Designing a minibinder against excisionase

Target, excisionase from Microbacteriaceae: MPPTITNMRPAVYTDIRLDLAEASEMRNERGERRFGSMYTIRRRVKDGTLPYERVGIKYYVRLSALEALECMNVSTDRATAAIAELEIAANRVLAFSGPLSDEQCDRIAARLKGAA

Starting binder: SPHIEIMDGIIETVEMSNGDRDIQRRFTKTAQIVIAAAEKMPPSPESEKLFKDAMARGERLMRVIAEQNNQ

Here is the predicted structure of the unmutated complex.
Amino acid sequence: MPPTITNMRPAVYTDIRLDLAEASEMRNERGERRFGSMYTIRRRVKDGTLPYERVGIKYYVRLSALEALECMNVSTDRATAAIAELEIAANRVLAFSGPLSDEQCDRIAARLKGAA
Amino acid sequence: SPHIEIMDGIIETVEMSNGDRDIQRRFTKTAQIVIAAAEKMPPSPESEKLFKDAMARGERLMRVIAEQNNQ
């Protein structure tokens, strides 16, 4: 790889490959784990949301894949913050309607399942 | 109506979640509660429209989730 003096950041040109330990040690500017713990990263590899490369018994991930997942997680964090407010609002609506029967809830669930 | 506002908030939030299964599951349950509450309101032309509108939003939510899960 030839050395070049440029204004470009070197890491931007190379999609850095990290083992899972290296990925778990990356920190944001606040000193927090940027991509989560080793456990979190392994879980994303296992559930298929984080592309990986396997060489022998070791797992590697690309920095670009971690960054893409990070963008999804920011959206997920905003969605998680909205959950409590929406569940509280739903409970207020439920309080006005009174108790729901299991049969009514099961009927609604069945109709929704069929709509997909 | 608060039912419709909640349903619209659920759909928007699930769209932002980018396929998070836990978010999908929790909001499907919440949507079922809101729709059931709408169905339980005393019969009137307004309550029938409310239930129809809430149910349509629940069906749209299921399509959004199905699309997310196929990616």
């Amino acid at each position: 790889m030839p050395p070049t003096i440029t204004n470009m950041r070197p890491a931007v040109y190379t999609d850095i490959r990290l083992d899972l330990a290296e990925a778990s040690e990356m920190r944001n500017e606040r000193g927090e784990r940027r991509f989560g713990s080793m456990y979190t990263i392994r879980r994303r590899v296992k559930d298929g949301t984080l592309p990986y490369e396997r060489v022998g018994i070791k797992y590697y991930v690309r920095l670009s894949a971690l960054e893409a997942l990070e963008c999804m997680n920011v959206s997920t964090d905003r969605a998680t913050a909205a959950i409590a407010e929406l569940e509280i609002a739903a409970n207020r609506v439920l309080a006005f309607s009174g108790p729901l029967s299991d049969e009514q809830c099961d009927r609604i669930a069945a109709r929704l399942k069929g709509a997909a | 109506s608060p039912h419709i506002e909640i349903m619209d908030g659920i759909i928007e939030t699930v769209e932002m979640s980018n396929g998070d299964r836990d978010i999908q599951r929790r909001f499907t349950k919440t949507a079922q509660i809101v729709i059931a509450a709408a169905e339980k309101m005393p019969p009137s032309p307004e309550s029938e429209k409310l239930f129809k509108d809430a149910m349509a939003r629940g069906e749209r939510l299921m399509r959004v989730i199905a699309e997310q899960n196929n990616q």

All structures and binding effects described here are computed predictions, not laboratory measurements.

1. What happens when the binder has tyrosine in place of Phe27 and aspartate in place of Glu59? It scores below the starting design, which remains the current lead. Phe27 rests against target Ile83 and Leu86, and Glu59 against target Ala115, but the variant cannot be placed reliably. A hydroxyl may suit that greasy patch poorly, though either replacement could be responsible.

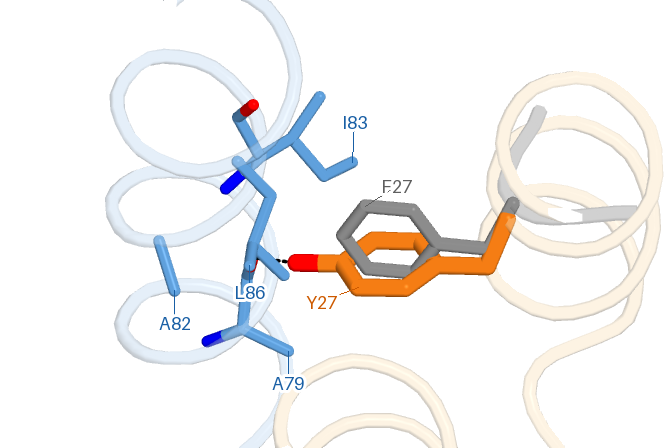
Tyrosine in place of binder Phe27 near target Ile83 and Leu86, with the old side chain gray, the new one orange and target residues blue. Only one of the repeated predictions is pictured each time, with dashes for its possible hydrogen bonds; a bond that most other predictions lack is treated as absent in the text.

2. How does glutamine in place of binder Ala36 fare? Predicted affinity falls sharply. Ala36 sits against target Leu100 and Gln104, with a backbone hydrogen bond to the latter. Glutamine leaves no dependable binding arrangement, suggesting there is little room here.

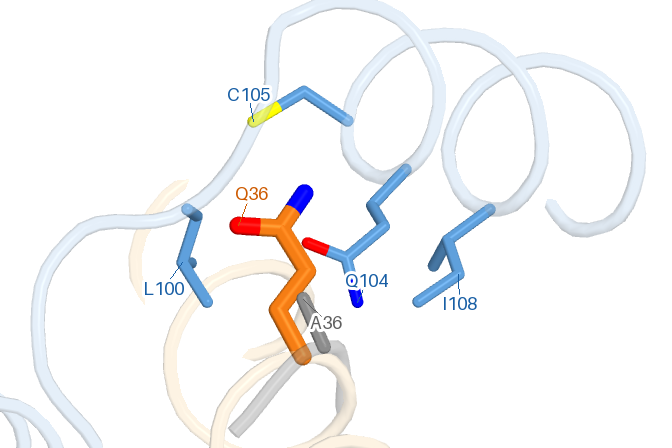
Glutamine in place of binder Ala36, near target Leu100 and Gln104.

3. What about tyrosine in place of both Ile6 and Arg26 in the binder? The pair is predicted to impair binding severely. Ile6 touches target Ala89 and Val93, while Arg26 lies against target Ile83 and forms a salt bridge with Glu87. The variant's placement is uncertain; added bulk and lost charge are both plausible causes.

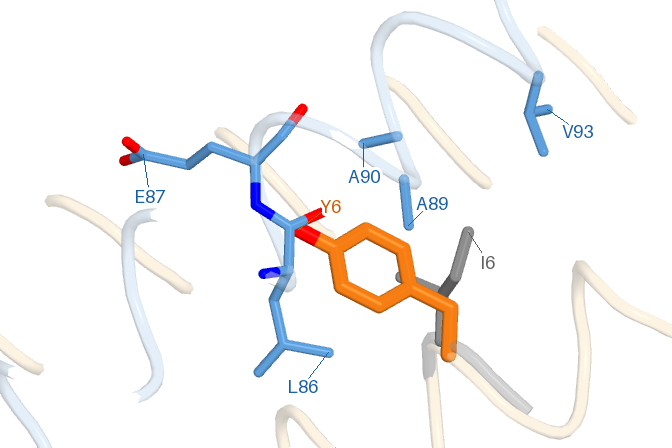
Tyrosine in place of binder Ile6, overlaid on the earlier pose near target Ala89 and Val93.

4. What follows from tyrosine in place of binder Phe27 and phenylalanine in place of Lys40? The variant scores below the current lead. Lys40 hydrogen-bonds to the target backbone at Ser97 and Pro99, which a phenyl ring cannot do. No convincing complex emerges, and the tyrosine may share the blame.

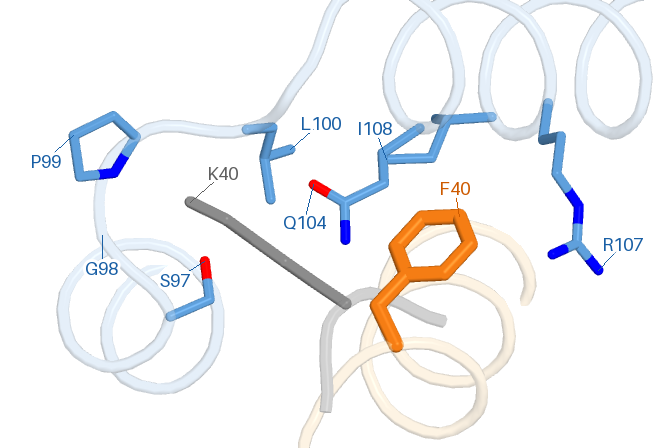
Phenylalanine in place of binder Lys40, near target Ser97 and Pro99.

5. Does glutamine in place of binder Asp20 matter? Predicted affinity is about unchanged, and the current lead stays. This loop aspartate only grazes target Thr76, and glutamine finds no lasting partner. The binder shifts, trading some first-helix contacts for second-helix ones.

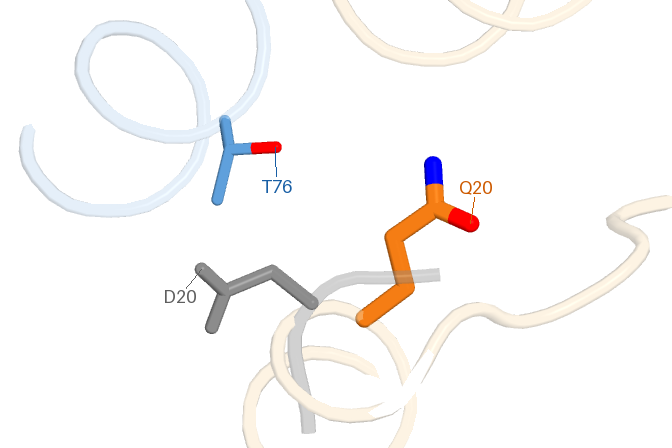
Glutamine in place of binder Asp20, near target Thr76.

6. How does the binder respond to proline in place of Arg26 and phenylalanine in place of Met62? Predicted affinity falls. Proline cannot keep the salt bridge to target Glu87 and may distort the second helix, while a rigid ring may fit target Leu112 and Ala116 less well than methionine. Without a trustworthy pose, both remain conjectures.

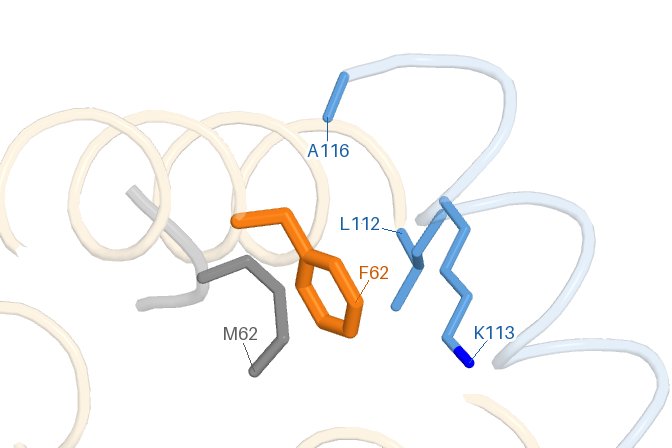
Phenylalanine in place of binder Met62, near target Leu112 and Ala116.

7. What does glutamine in place of binder Met55 do? It is predicted to impair binding. Met55, on the third helix, leans on target Arg111 and Leu112, whereas the variant has no clear docking position. Glutamine is similar in length but polar, so hydrophobic character probably matters here.

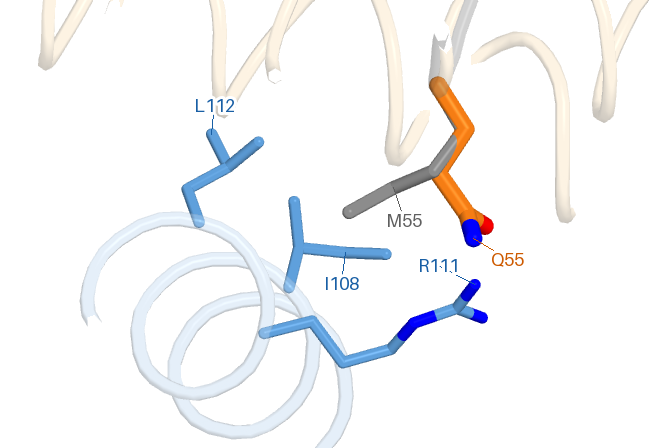
Glutamine in place of binder Met55, overlaid on the earlier pose near target Arg111 and Leu112.

8. What about isoleucine in place of binder Gln32? Predicted affinity rises, making this the current lead. Isoleucine keeps glutamine's contacts with target Ile108 and Ala109 and adds Cys105, although binder Phe51 loses touch with target Ile108. A branched hydrocarbon likely suits this nonpolar patch better than an amide.

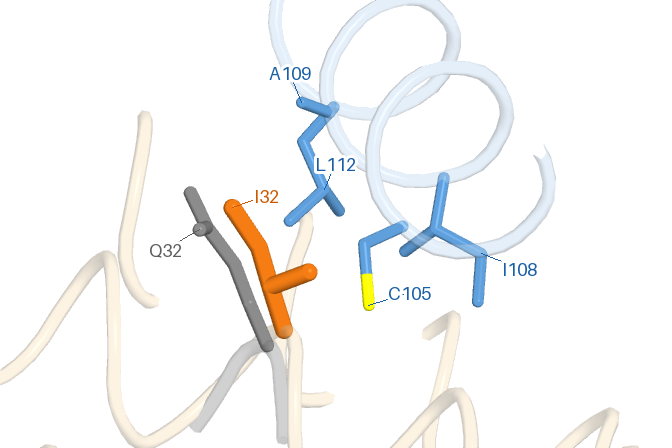
Isoleucine in place of binder Gln32, near target Cys105, Ile108 and Ala109.

9. How do isoleucine in place of binder Thr13 and asparagine in place of Lys40 fare? The pair scores above the current lead and is carried forward. Asn40 hydrogen-bonds to target Gln104 instead of the Ser97 and Pro99 backbone, while position 13 goes from faint contacts to no consistent ones. The binder shifts, loosening its first helix and bringing its Thr30 against target Leu86 and Glu87. Neither replacement can be credited alone.

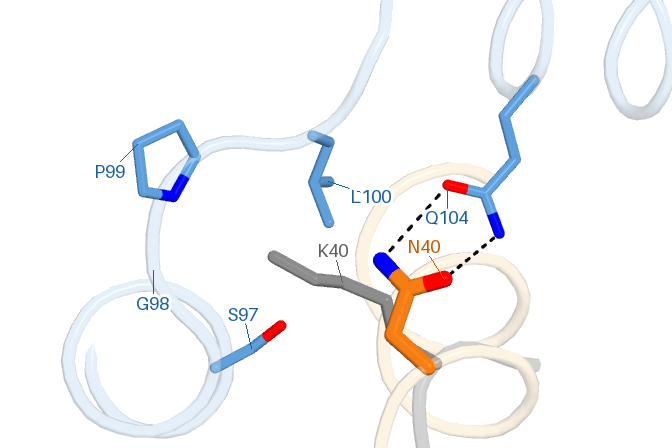
Asparagine in place of binder Lys40, near target Ser97, Pro99 and Gln104.

10. What comes of lysine in place of binder Arg25 and isoleucine in place of Val64? This step scores about level with the current lead and is not kept. Position 25 stays out of steady contact, and either residue at 64 meets target Arg78 and Ala79. A new salt bridge from binder Arg60 to target Glu85 brings no evident benefit.

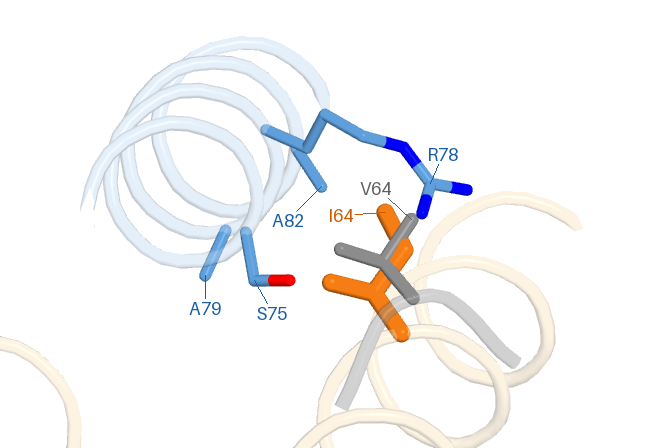
Isoleucine in place of binder Val64, near target Arg78 and Ala79.

11. What if the binder has glutamine in place of Ile35 and phenylalanine in place of Leu50? Predicted affinity falls steeply. In the current lead, Ile35 contacts target Ile108, and Leu50 contacts target Arg92 and Phe96. The variant's pose is unresolved; either an amide against a hydrophobic surface or the larger ring could be at fault.

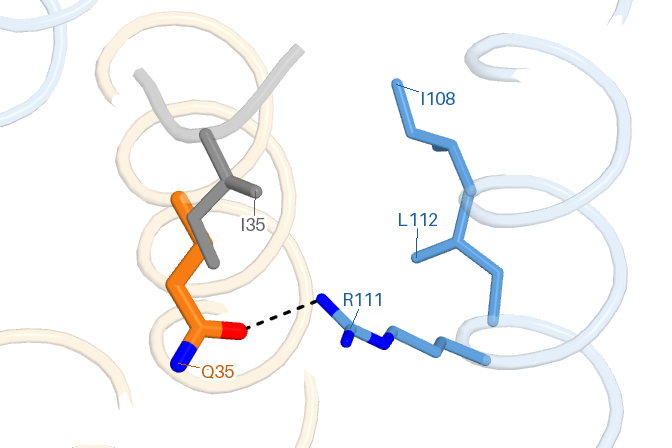
Glutamine in place of binder Ile35, near target Ile108 and Leu112.

12. How about leucine in place of binder Ala36 and threonine in place of Gln68? The variant scores far below the current lead. Leucine reaches target Cys105 and Ile108 as well but loses the backbone hydrogen bond to Gln104, and threonine gives up contacts with target Ser75 and Thr76. The binder moves, drawing its Ile23 and Arg26 off target Ile83. Crowding at 36 would agree with step 2, though it is not isolated here.

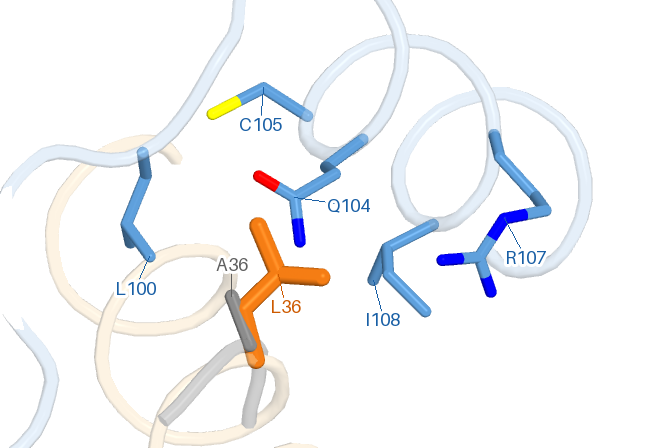
Leucine in place of binder Ala36, near target Leu100, Gln104, Cys105 and Ile108.

13. What is the effect of lysine in place of binder Arg25 and serine in place of Ala37? Predicted affinity falls. Position 25 still lacks a partner. Where alanine only brushes the target, serine hydrogen-bonds to target Ser97 and the Val93 backbone. However, the binder shifts and its Ile23 and Arg26 leave target Ile83, which may outweigh the new bonds.

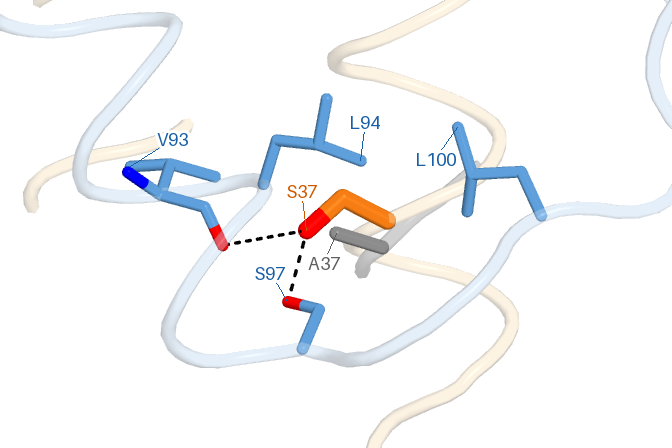
Serine in place of binder Ala37, near target Val93 and Ser97.

14. What does tyrosine in place of binder Arg26 do alone? It is predicted to impair binding greatly. Arginine lies along target Ile83 and pairs its charge with Glu87; with tyrosine, no credible pose appears. Losing that pairing while adding a bulky ring is a likely cause, and could also account for step 3.

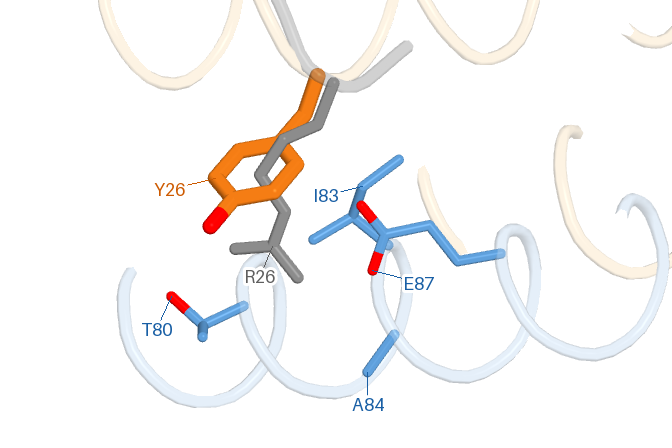
Tyrosine in place of binder Arg26, overlaid on the earlier pose near target Ile83 and Glu87.

15. What happens with leucine in place of binder Ile10 and alanine in place of Phe27? Predicted affinity rises, and this becomes the current lead. The binder repositions: residue 10 moves from target Leu112 to Ile83 and Leu86, and the first helix regains target Ala89 and Val93. Ala27 gives up phenylalanine's contact with target Leu86 and just skims Ile83. Removing the ring may make room for leucine, but their contributions cannot be separated.

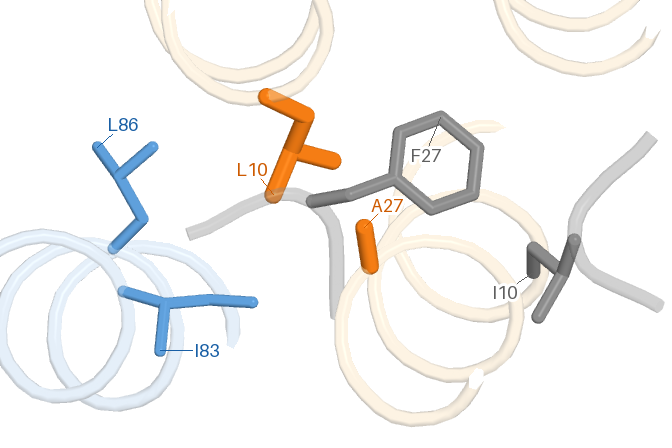
Leucine in place of binder Ile10 and alanine in place of Phe27, near target Ile83 and Leu86, with the old binder overlaid on the new pose.

16. How do phenylalanine in place of binder Asn18 and threonine in place of Glu59 compare? They score below the current lead. Loop residue 18 goes from grazing target Ser75 to resting on it and Met72, while position 59 keeps target Ala115. Nearby binder residues gain contacts, but its Ile23 loses target Ile83. These changes do not clearly explain the decline.

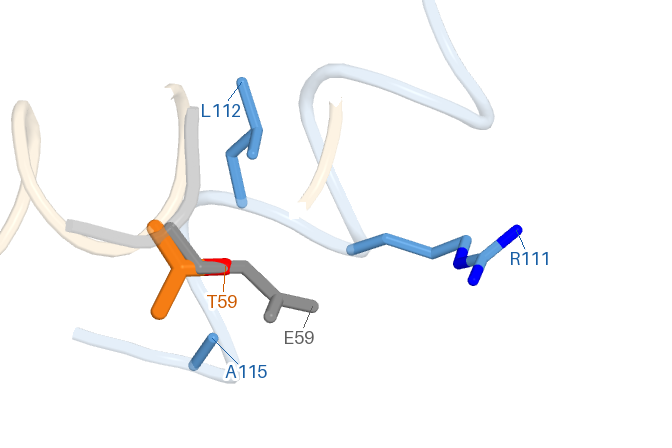
Threonine in place of binder Glu59, near target Ala115.

17. What about asparagine in place of binder Asp20? Predicted affinity holds roughly steady, and the current lead stands. Both side chains make only glancing contact with target Thr76, so the charge seems unimportant, as in step 5.

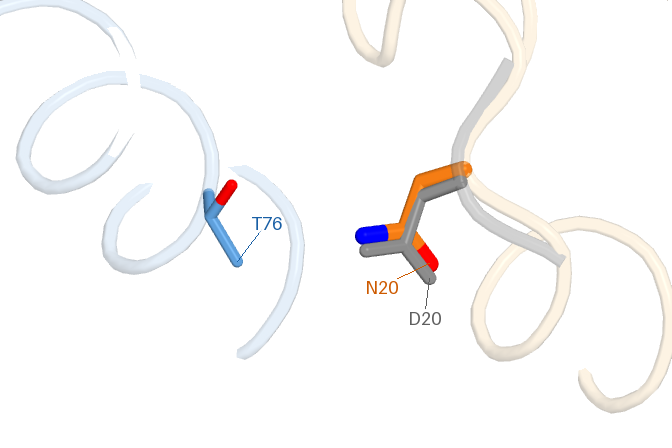
Asparagine in place of binder Asp20, near target Thr76.

18. What results from alanine in place of binder Ile23 and glycine in place of Ala36? The variant scores about the same and is not adopted. Position 23 loses most of its contact with target Ala79 and Ile83. Glycine loses alanine's packing but retains the backbone hydrogen bond to target Gln104. New contacts, including binder Ile6 with target Leu86 and Val93, may compensate.

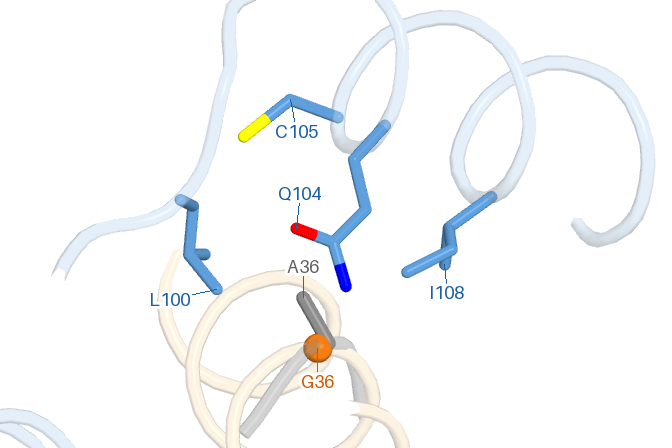
Glycine in place of binder Ala36, near target Leu100 and Gln104.

19. How does valine in place of binder Ile33 fare? Predicted affinity hardly moves, so isoleucine stays. Both residues touch target Leu94 and Leu100, suggesting that the smaller branched side chain is enough.

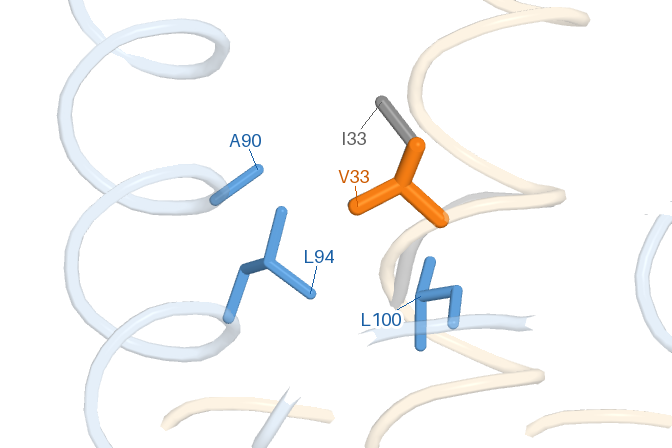
Valine in place of binder Ile33, near target Leu94 and Leu100.

The best design comes from step 15 and scores far above the start. It carries the replacements Leu10, Ile13, Ala27, Ile32 and Asn40, and its interface is predicted with confidence.

Final binder: SPHIEIMDGLIEIVEMSNGDRDIQRRATKTAIIVIAAAENMPPSPESEKLFKDAMARGERLMRVIAEQNNQ

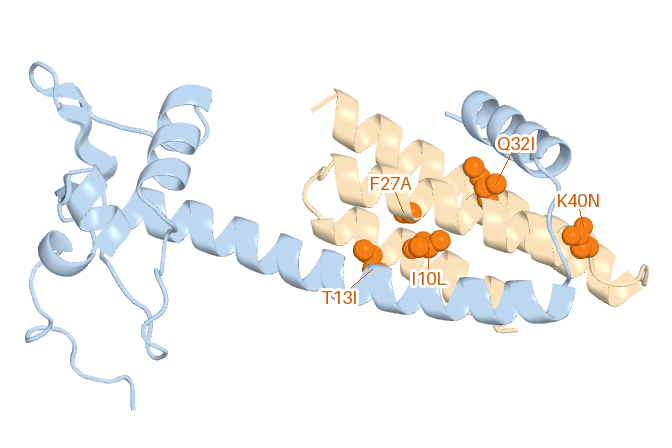
The final complex, with the target pale blue, the binder pale orange and side chains that differ from the start as orange spheres.

The predictions favor a largely hydrophobic binder face covering two helical stretches of the target. On one, binder Leu10, Ile13 and Ile23 cover the patch around target Ala79, Ile83 and Leu86, while binder Pro2, His3 and Ile6 reach target Ala89 and Val93. On the other, binder Ile32, Ile35, Met55 and Met62 cover the surface from target Cys105 to Leu112; the evidence for nonpolar side chains is clearest at 32 and 55. Between them, isoleucine or valine serves at binder position 33.

They also favor binder arginine at 26 to pair with target Glu87, and a very small residue at 36 that keeps the backbone bond to target Gln104. Binder Asn40 and Ala27 are supported only alongside their partner replacements. Avoid bulk at binder position 36, tyrosine at 26 and glutamine at 32 or 55, and be wary of tyrosine at 27, glutamine at 35, and extra contacts that come at the cost of packing on target Ile83.